Engineer: The target is a BamE domain-containing protein (outer membrane protein assembly factor) from Verrucomicrobiota, possibly just one domain of it.

Target sequence: MMKAGRLQCVWLALGALLFSCTGERLTPANVDQVTEGMSKKQVESILGPPTSVETKDFMLLKRTTYVYRQSNGTVTVLFKDDKVAAKSSTLPPK

Starting nanobody, numbered sequentially like the target: EVQLAESGGGLVEPGGSLRLSCAASGRGVNIFEMGWGRQAPGKQRELVATISSSGRANYVDSVKGRFTISRDNAKNTVYLQMNSLKPEDTAVYYCNAAYFNPGAEPGGSWGQGTQVTVSS

A model of the two together, with the target as the first chain:
Amino acid sequence: MMKAGRLQCVWLALGALLFSCTGERLTPANVDQVTEGMSKKQVESILGPPTSVETKDFMLLKRTTYVYRQSNGTVTVLFKDDKVAAKSSTLPPK
Amino acid sequence: EVQLAESGGGLVEPGGSLRLSCAASGRGVNIFEMGWGRQAPGKQRELVATISSSGRANYVDSVKGRFTISRDNAKNTVYLQMNSLKPEDTAVYYCNAAYFNPGAEPGGSWGQGTQVTVSS
Repeated sequence: MMKAGRLQCVWLALGALLFSCTGERLTPANVDQVTEGMSKKQVESILGPPTSVETKDFMLLKRTTYVYRQSNGTVTVLFKDDKVAAKSSTLPPK
Repeated sequence: EVQLAESGGGLVEPGGSLRLSCAASGRGVNIFEMGWGRQAPGKQRELVATISSSGRANYVDSVKGRFTISRDNAKNTVYLQMNSLKPEDTAVYYCNAAYFNPGAEPGGSWGQGTQVTVSS
């Protein structure tokens, strides 16, 4: 059993582990894997669920934004028509 | 914050051409998309063309084949080449930029606009 310091996976000592690991997937390497054209589902499979989902109006078009907030930084992924159009990250490297 | 400076508007006869330019400046921002909107008298502002930092362009149907958007990333400058101009293209043309601030916060800015008038 892994020590739970850095990793927040929930282990079921009483049975099979059914819980997902939250926050574990928001890494600089995984952020680098998010590329233009990916769907919201693809982004979620790489980064996990966002902290919040916001709607922004750019160039007269409403755009969905996934915001991932952690104590060490913020990652924002902006979508146009269910496809990644841009991203930004303040996560420290590695 | 992004500052936008448009130029290139003017009066032209139908069938003529104009080239608009817009230079963007701002410290610590990542401009991921630039483009043009326009507003004719008595109408709402409408999108004309956009271009991503990777060069992918999109156009409203009414200008496809006549207008070409391009971008110089080194200068943070966007251009709109307008050919085969029609009277219905008469409008104030506004540059737009979409960007991220250093904190990964998205933002958008519009320029002050440049008048394009197409009449005989």

Analyst: All structures and changes in binding here come from computation, not measurement.

Engineer: The first step is p.Pro102Ser in the binder's CDR3, where the proline only grazes target Thr90. What happens?

Analyst: The modelled interaction gets stronger, so this becomes the incumbent. Serine also just grazes Thr90, while binder Phe32 gains contact with target Phe58 and binder Leu47 with target Leu60. Removing proline's backbone constraint may let the loop settle differently.

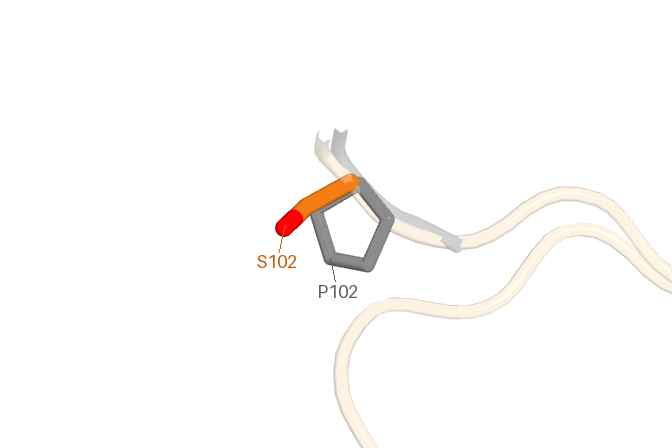
The p.Pro102Ser replacement, with no target residue near enough to draw; close-ups show old side chains in gray, new ones in orange and target residues in blue. In every panel, a dashed line is a polar contact in that particular model; only those that persist from model to model count as bonds in the text.

Engineer: What about p.Asn30Tyr/p.Ser52Leu/p.Ala98Leu, one in each CDR? Asn30 has no steady contact, Ser52 brushes target Glu36, and Ala98 lightly touches target Phe58 and Met59.

Analyst: Together they are expected to enhance affinity, and all are carried forward. Leu98 packs against Phe58 and Met59, Leu52 rests on Glu36, and Tyr30 brushes target Lys87. Filling space beside hydrophobic side chains plausibly helps, though the credit cannot be divided.

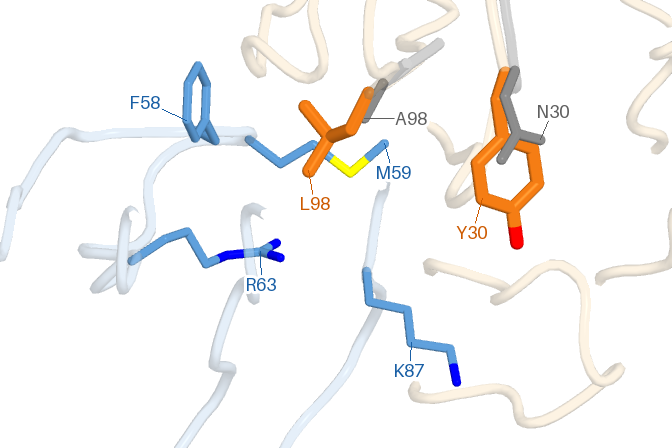
The p.Ala98Leu and p.Asn30Tyr replacements with target Phe58, Met59, Arg63 and Lys87.

Engineer: Binder Ser53 in CDR2 has no stable contact with the target. How does p.Ser53Arg fare?

Analyst: The modelled interaction gets weaker, and the incumbent stays. Arginine finds no partner either, so the contacts leave the decline unexplained.

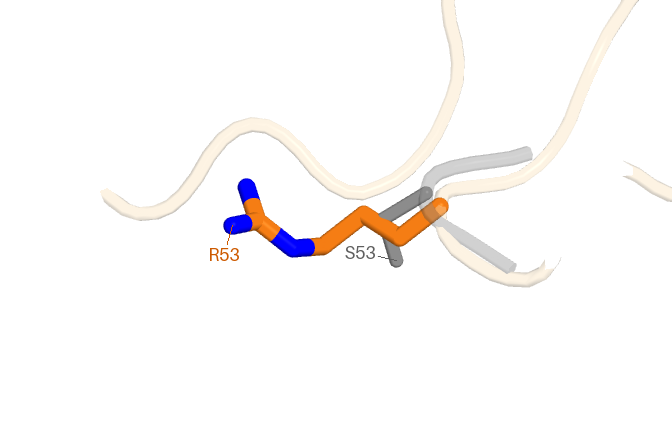
The p.Ser53Arg replacement, with no target residue close enough to show.

Engineer: Consider p.Leu52Ser/p.Asn101Asp/p.Ser102Glu. Leu52 lies against target Glu36, while Asn101 and Ser102 skim target Ser88 and Thr90.

Analyst: This is expected to reduce affinity sharply. Ser52 and Asp101 make no steady contact, and Glu102 still only skims Thr90. Binder Thr50 and Ser54 lose hydrogen bonds to target Lys80 and Glu36. A loosened CDR2 may outweigh a new salt bridge from binder Glu105 to target Arg69.

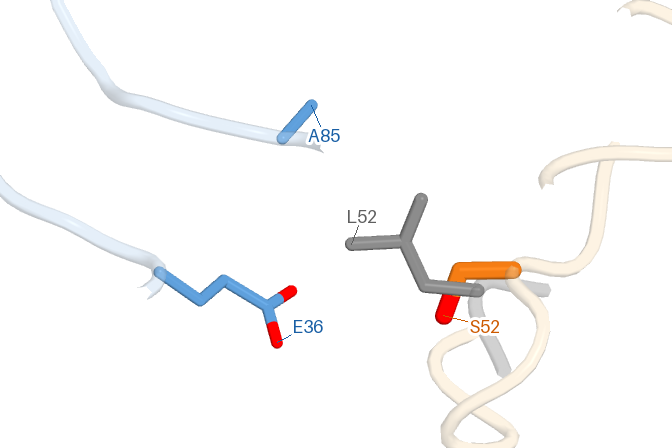
The p.Leu52Ser replacement with target Glu36 and Ala85.

Engineer: And p.Phe32Asn/p.Gly108Val? Phe32 in CDR1 covers target Leu78 and Ala86, and Gly108 in CDR3 barely reaches target Phe58.

Analyst: The modelled interaction gets much weaker. Asn32 touches the same pair, but a small polar amide probably covers them less well than an aromatic ring. Val108 meets target Lys56, and CDR2 again loses its Thr50 and Ser54 hydrogen bonds and Leu52 packing, so the cause may be shared.

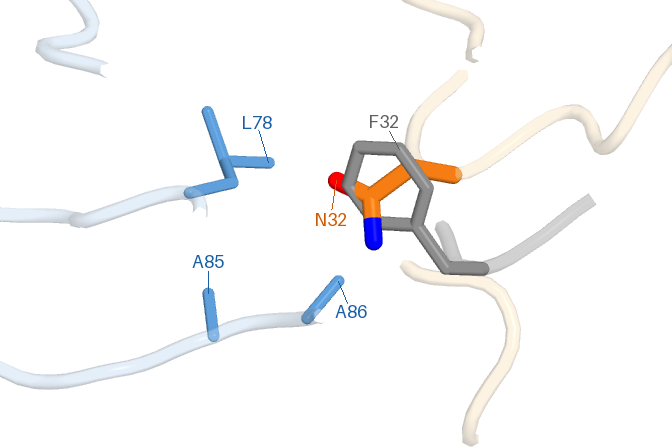
The p.Phe32Asn replacement with target Leu78, Ala85 and Ala86.

Engineer: Next is p.Glu33Trp/p.Asn96Met/p.Gly103Gln. Glu33 forms salt bridges with target Arg63 and Lys80. It and Asn96 contact target Met59, and Gly103 grazes target Thr74 and Thr90.

Analyst: A large drop in affinity is predicted. Trp33 packs against target Leu61, Met96 keeps the Met59 contact, and Gln103 grazes only Thr90. Both salt bridges vanish, along with binder Thr50's hydrogen bond. Leaving two positive charges without their acidic partner is the likeliest cost.

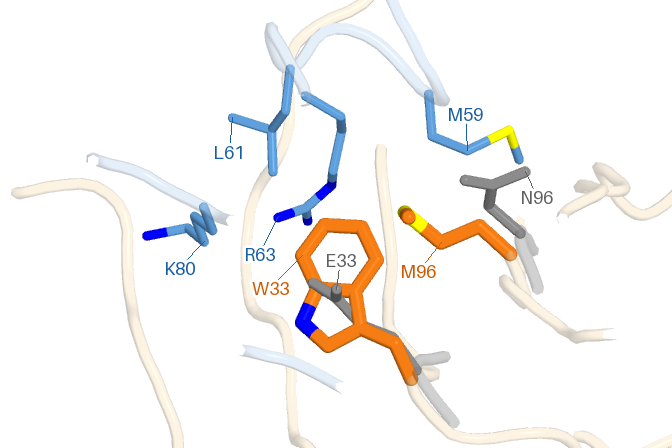
The p.Glu33Trp and p.Asn96Met replacements with target Met59, Leu61, Arg63 and Lys80.

Engineer: At the base of CDR3, Ala97 hardly touches target Met59. What does p.Ala97Ile do?

Analyst: It makes the modelled interaction far weaker. Isoleucine merely brushes target Phe58. The contacts don't explain so large an effect, though a bulkier side chain might disturb the loop's footing.

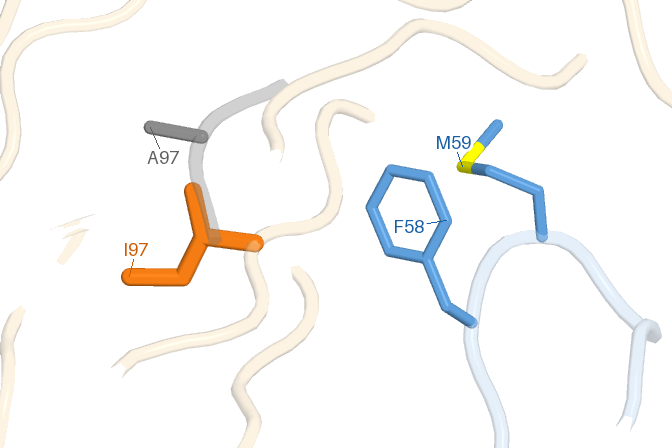
The p.Ala97Ile replacement with target Phe58 and Met59.

Engineer: Take p.Phe32Lys/p.Asn58Gln/p.Leu98Met. Phe32 sits on target Leu78 and Ala86, binder Asn58 in CDR2 grazes target Lys80, and Leu98 sits on target Phe58 and Met59.

Analyst: These are expected to reduce affinity. Binder Gln58 hydrogen-bonds to target Lys80 and Asp81, but Lys32 retains only Ala86, and Met98 trades Met59 for Leu78. The added polar bonds apparently cannot offset the altered hydrophobic packing.

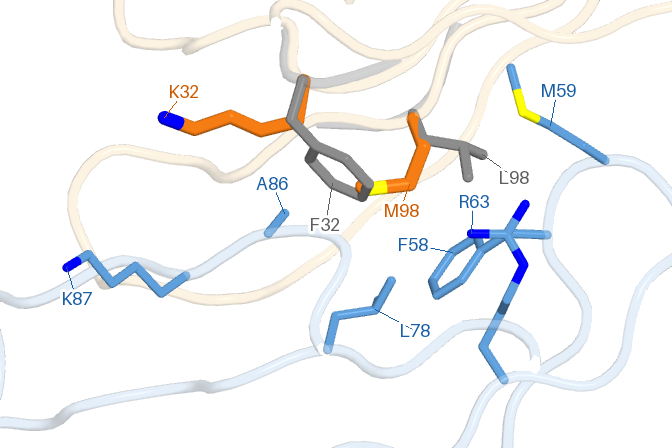
The p.Leu98Met and p.Phe32Lys replacements with target Phe58, Met59, Leu78 and Ala86.

Engineer: How about p.Tyr30Ile/p.Gly107Ser? Tyr30 lightly touches target Lys87, as Gly107 does target Phe58.

Analyst: The modelled interaction weakens. Ile30 has no steady contact and Ser107 remains marginal, although binder Pro106 now meets target Leu78. Losing the tyrosine ring or glycine's flexibility could each matter.

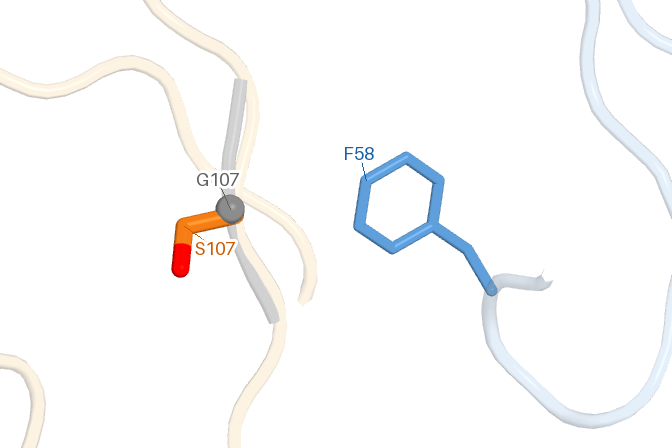
The p.Gly107Ser replacement with target Phe58.

Engineer: Within CDR3, there is p.Asn96Tyr/p.Ser102Leu/p.Gly108Asn. Asn96 packs against target Met59, while Ser102 and Gly108 skim target Thr90 and Phe58.

Analyst: Predicted affinity falls. Asn108 packs against Phe58 and Leu102 still skims Thr90, but Tyr96 loses contact. Binder Leu98 leaves Met59, Pro106 leaves Phe58, and Glu33 loses its bridge to target Lys80. The added bulk may unsettle the fit around Met59.

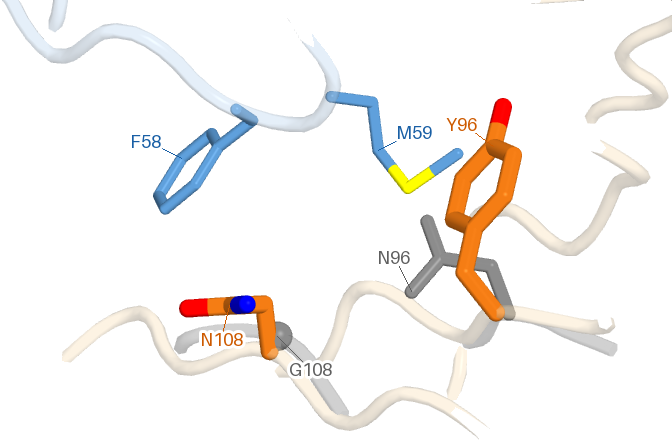
The p.Asn96Tyr and p.Gly108Asn replacements with target Phe58 and Met59.

Engineer: What of p.Leu98Phe alone, where the leucine contacts target Phe58 and Met59?

Analyst: The modelled interaction becomes much weaker. The ring keeps Phe58 but meets target Arg63 instead of Met59, and binder Trp110 loses target Leu60. This site seems to select for shape as well as hydrophobicity.

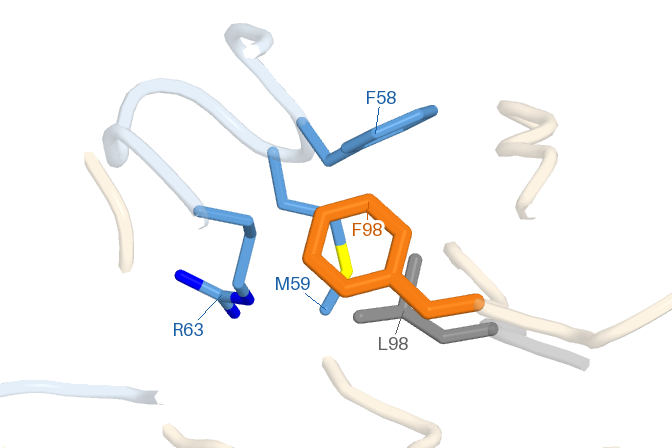
The p.Leu98Phe replacement with target Phe58, Met59 and Arg63.

Engineer: And p.Tyr30Gln, given the tyrosine's faint contact with target Lys87?

Analyst: That is expected to reduce affinity, even though glutamine hydrogen-bonds to the Lys87 backbone. An exposed hydrogen bond competes with water and may be worth less than the ring, although the contacts don't show what tyrosine contributes.

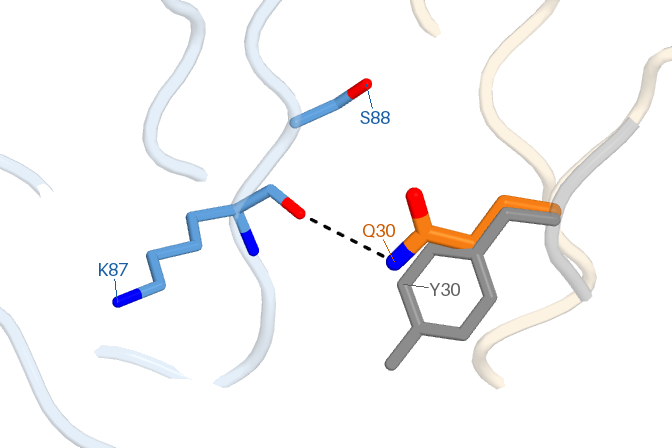
The p.Tyr30Gln replacement with target Lys87 and Ser88.

Engineer: Now p.Tyr30Asp/p.Ala97Leu/p.Phe100Gly. Tyr30 and Ala97 graze target Lys87 and Met59, while Phe100 in CDR3 lies across target Thr76, Ala86, Lys87 and Ser88.

Analyst: The modelled interaction gets far weaker, and the binder shifts position. Gly100 makes only a backbone hydrogen bond to Thr76, Asp30 bonds to Ser88, and Leu97 brushes target Phe58. Binder Phe32 takes over much of the vacated surface, while Glu33 and Thr50 lose target Lys80. Phe100 looks like an anchor, but enlarging residue 97 may also hurt.

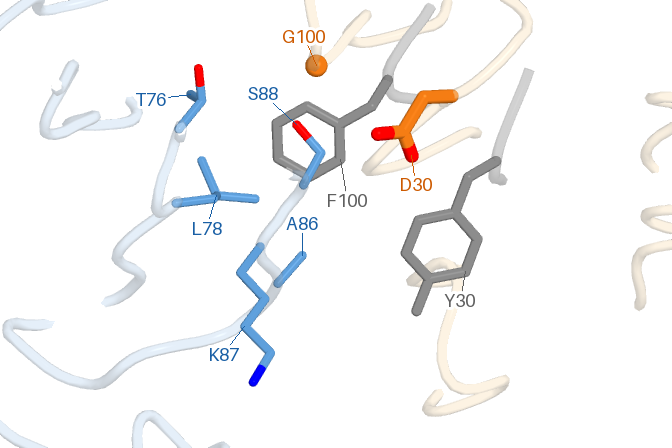
The p.Phe100Gly and p.Tyr30Asp replacements with target Thr76, Ala86, Lys87 and Ser88.

Engineer: Both glycines in p.Gly107Asn/p.Gly108Tyr only just touch target Phe58. What is the result?

Analyst: Predicted affinity is essentially unchanged, so the incumbent stands. Asn107 stays marginal and Tyr108 packs against target Phe58 and Met59, but binder Asn96 and Leu98 lose Met59. The contacts appear to be exchanged with little net gain.

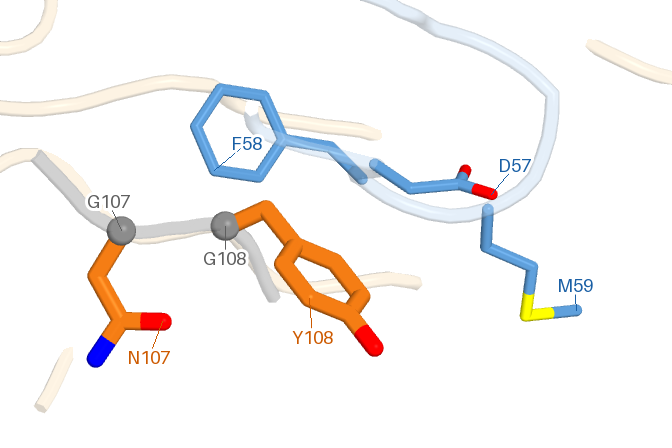
The p.Gly108Tyr and p.Gly107Asn replacements with target Asp57, Phe58 and Met59.

Engineer: Then p.Thr50Val/p.Leu52Arg/p.Asn101Ile? Thr50 in CDR2 touches target Met59 and hydrogen-bonds to target Lys80. Leu52 rests on target Glu36, and Asn101 skims target Ser88.

Analyst: The set is expected to reduce affinity greatly. Val50 and Ile101 have no steady contacts, and Arg52 lands near target Arg63 and Lys80. Binder Glu33 loses Lys80, and Ser54 loses Glu36. Charge repulsion and the missing threonine hydroxyl probably disrupt this polar network.

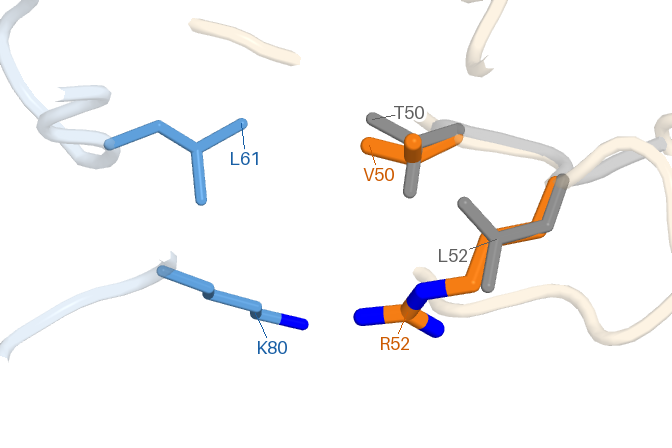
The p.Leu52Arg and p.Thr50Val replacements with target Leu61 and Lys80, the old binder overlaid on the new pose.

Engineer: What follows from p.Tyr30Ile/p.Asn58Gly/p.Leu98Lys? Binder Tyr30 and Asn58 graze target Lys87 and Lys80, and Leu98 packs against target Phe58 and Met59.

Analyst: A much weaker modelled interaction. Ile30 brushes target Ser88, Gly58 has no steady contact, and Lys98 turns to target Leu60. Binder Arg45, Leu52 and Pro106 also lose packing. A positive charge likely suits the hydrophobic Phe58 and Met59 surface poorly.

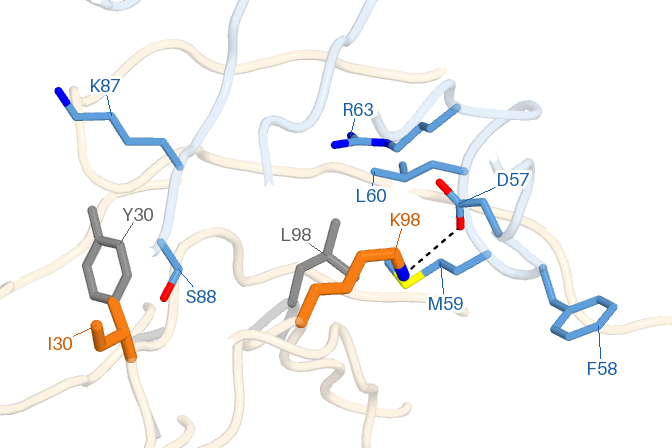
The p.Leu98Lys and p.Tyr30Ile replacements with target Phe58, Met59, Leu60 and Lys87.

Engineer: And p.Asn58Gly/p.Gly108Glu? Binder Asn58 barely reaches target Lys80, and Gly108 barely reaches target Phe58.

Analyst: This pair is expected to enhance affinity and becomes the incumbent. Gly58 has no steady contact, while Glu108 packs against target Phe58 and hydrogen-bonds to the target Met59 backbone. Adding that bond without displacing neighbors is a plausible reason, though neither replacement is isolated.

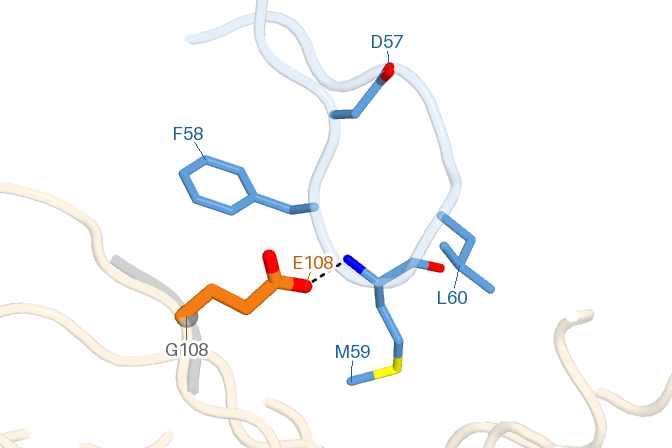
The p.Gly108Glu replacement with target Asp57, Phe58, Met59 and Leu60.

Engineer: What about p.Phe100Tyr, where the ring covers target Thr76, Ala86, Lys87 and Ser88?

Analyst: The modelled interaction gets much weaker. Tyrosine keeps the other contacts but loses Ala86, and a new salt bridge from binder Glu105 to target Arg69 fails to compensate. The hydroxyl may be too bulky or polar for this spot.

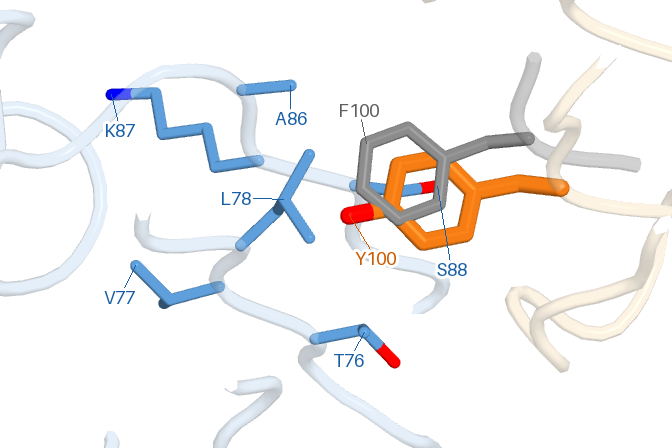
The p.Phe100Tyr replacement with target Thr76, Leu78, Ala86, Lys87 and Ser88.

Engineer: Which design is best overall?

Analyst: The one carrying p.Asn30Tyr/p.Ser52Leu/p.Asn58Gly/p.Ala98Leu/p.Ser102 from the steps kept, that last change being p.Pro102Ser, together with p.Gly108Glu. Its interface is confidently predicted, and its modelled interaction is far stronger than the starting nanobody's.

Its sequence is: EVQLAESGGGLVEPGGSLRLSCAASGRGVYIFEMGWGRQAPGKQRELVATILSSGRAGYVDSVKGRFTISRDNAKNTVYLQMNSLKPEDTAVYYCNALYFNSGAEPGESWGQGTQVTVSS

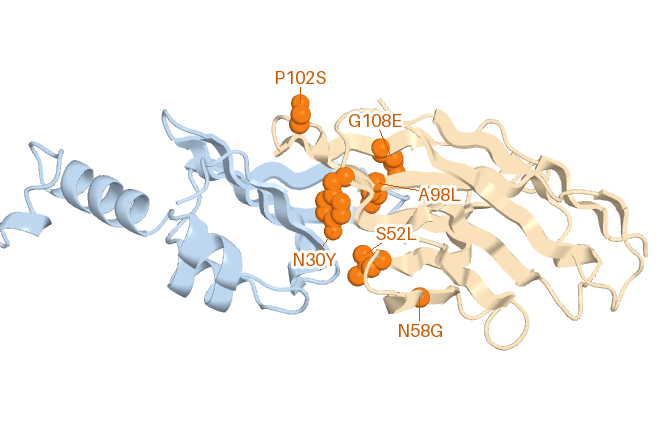
The final complex, with the target pale blue, the binder pale orange and side chains differing from the start as orange spheres.

Engineer: So what does this target want from a binder?

Analyst: The predictions favor close-fitting cover for target Phe58, Met59, Leu60 and Leu61. Binder Leu98 and Glu108 provide it, the latter adding a backbone hydrogen bond, supported by Asn96, Pro106 and framework Arg45, Leu47 and Trp110. On the neighboring target strands, they favor phenylalanine at binder position 100, over Thr76 and Ala86 to Ser88, and probably at 32, over Leu78 and Ala86.

Target Arg63 and Lys80 appear to want an acidic partner, binder Glu33, with the Thr50 hydroxyl alongside. Target Glu36 pairs with binder Ser54 and Arg56. Tyrosine at binder position 30 and a small residue at 97 are also preferred.

The predictions argue against positive charge at binder positions 52, 53 and 98, an aromatic ring at 98, a hydroxyl on ring 100, and new contacts that come at the cost of established ones.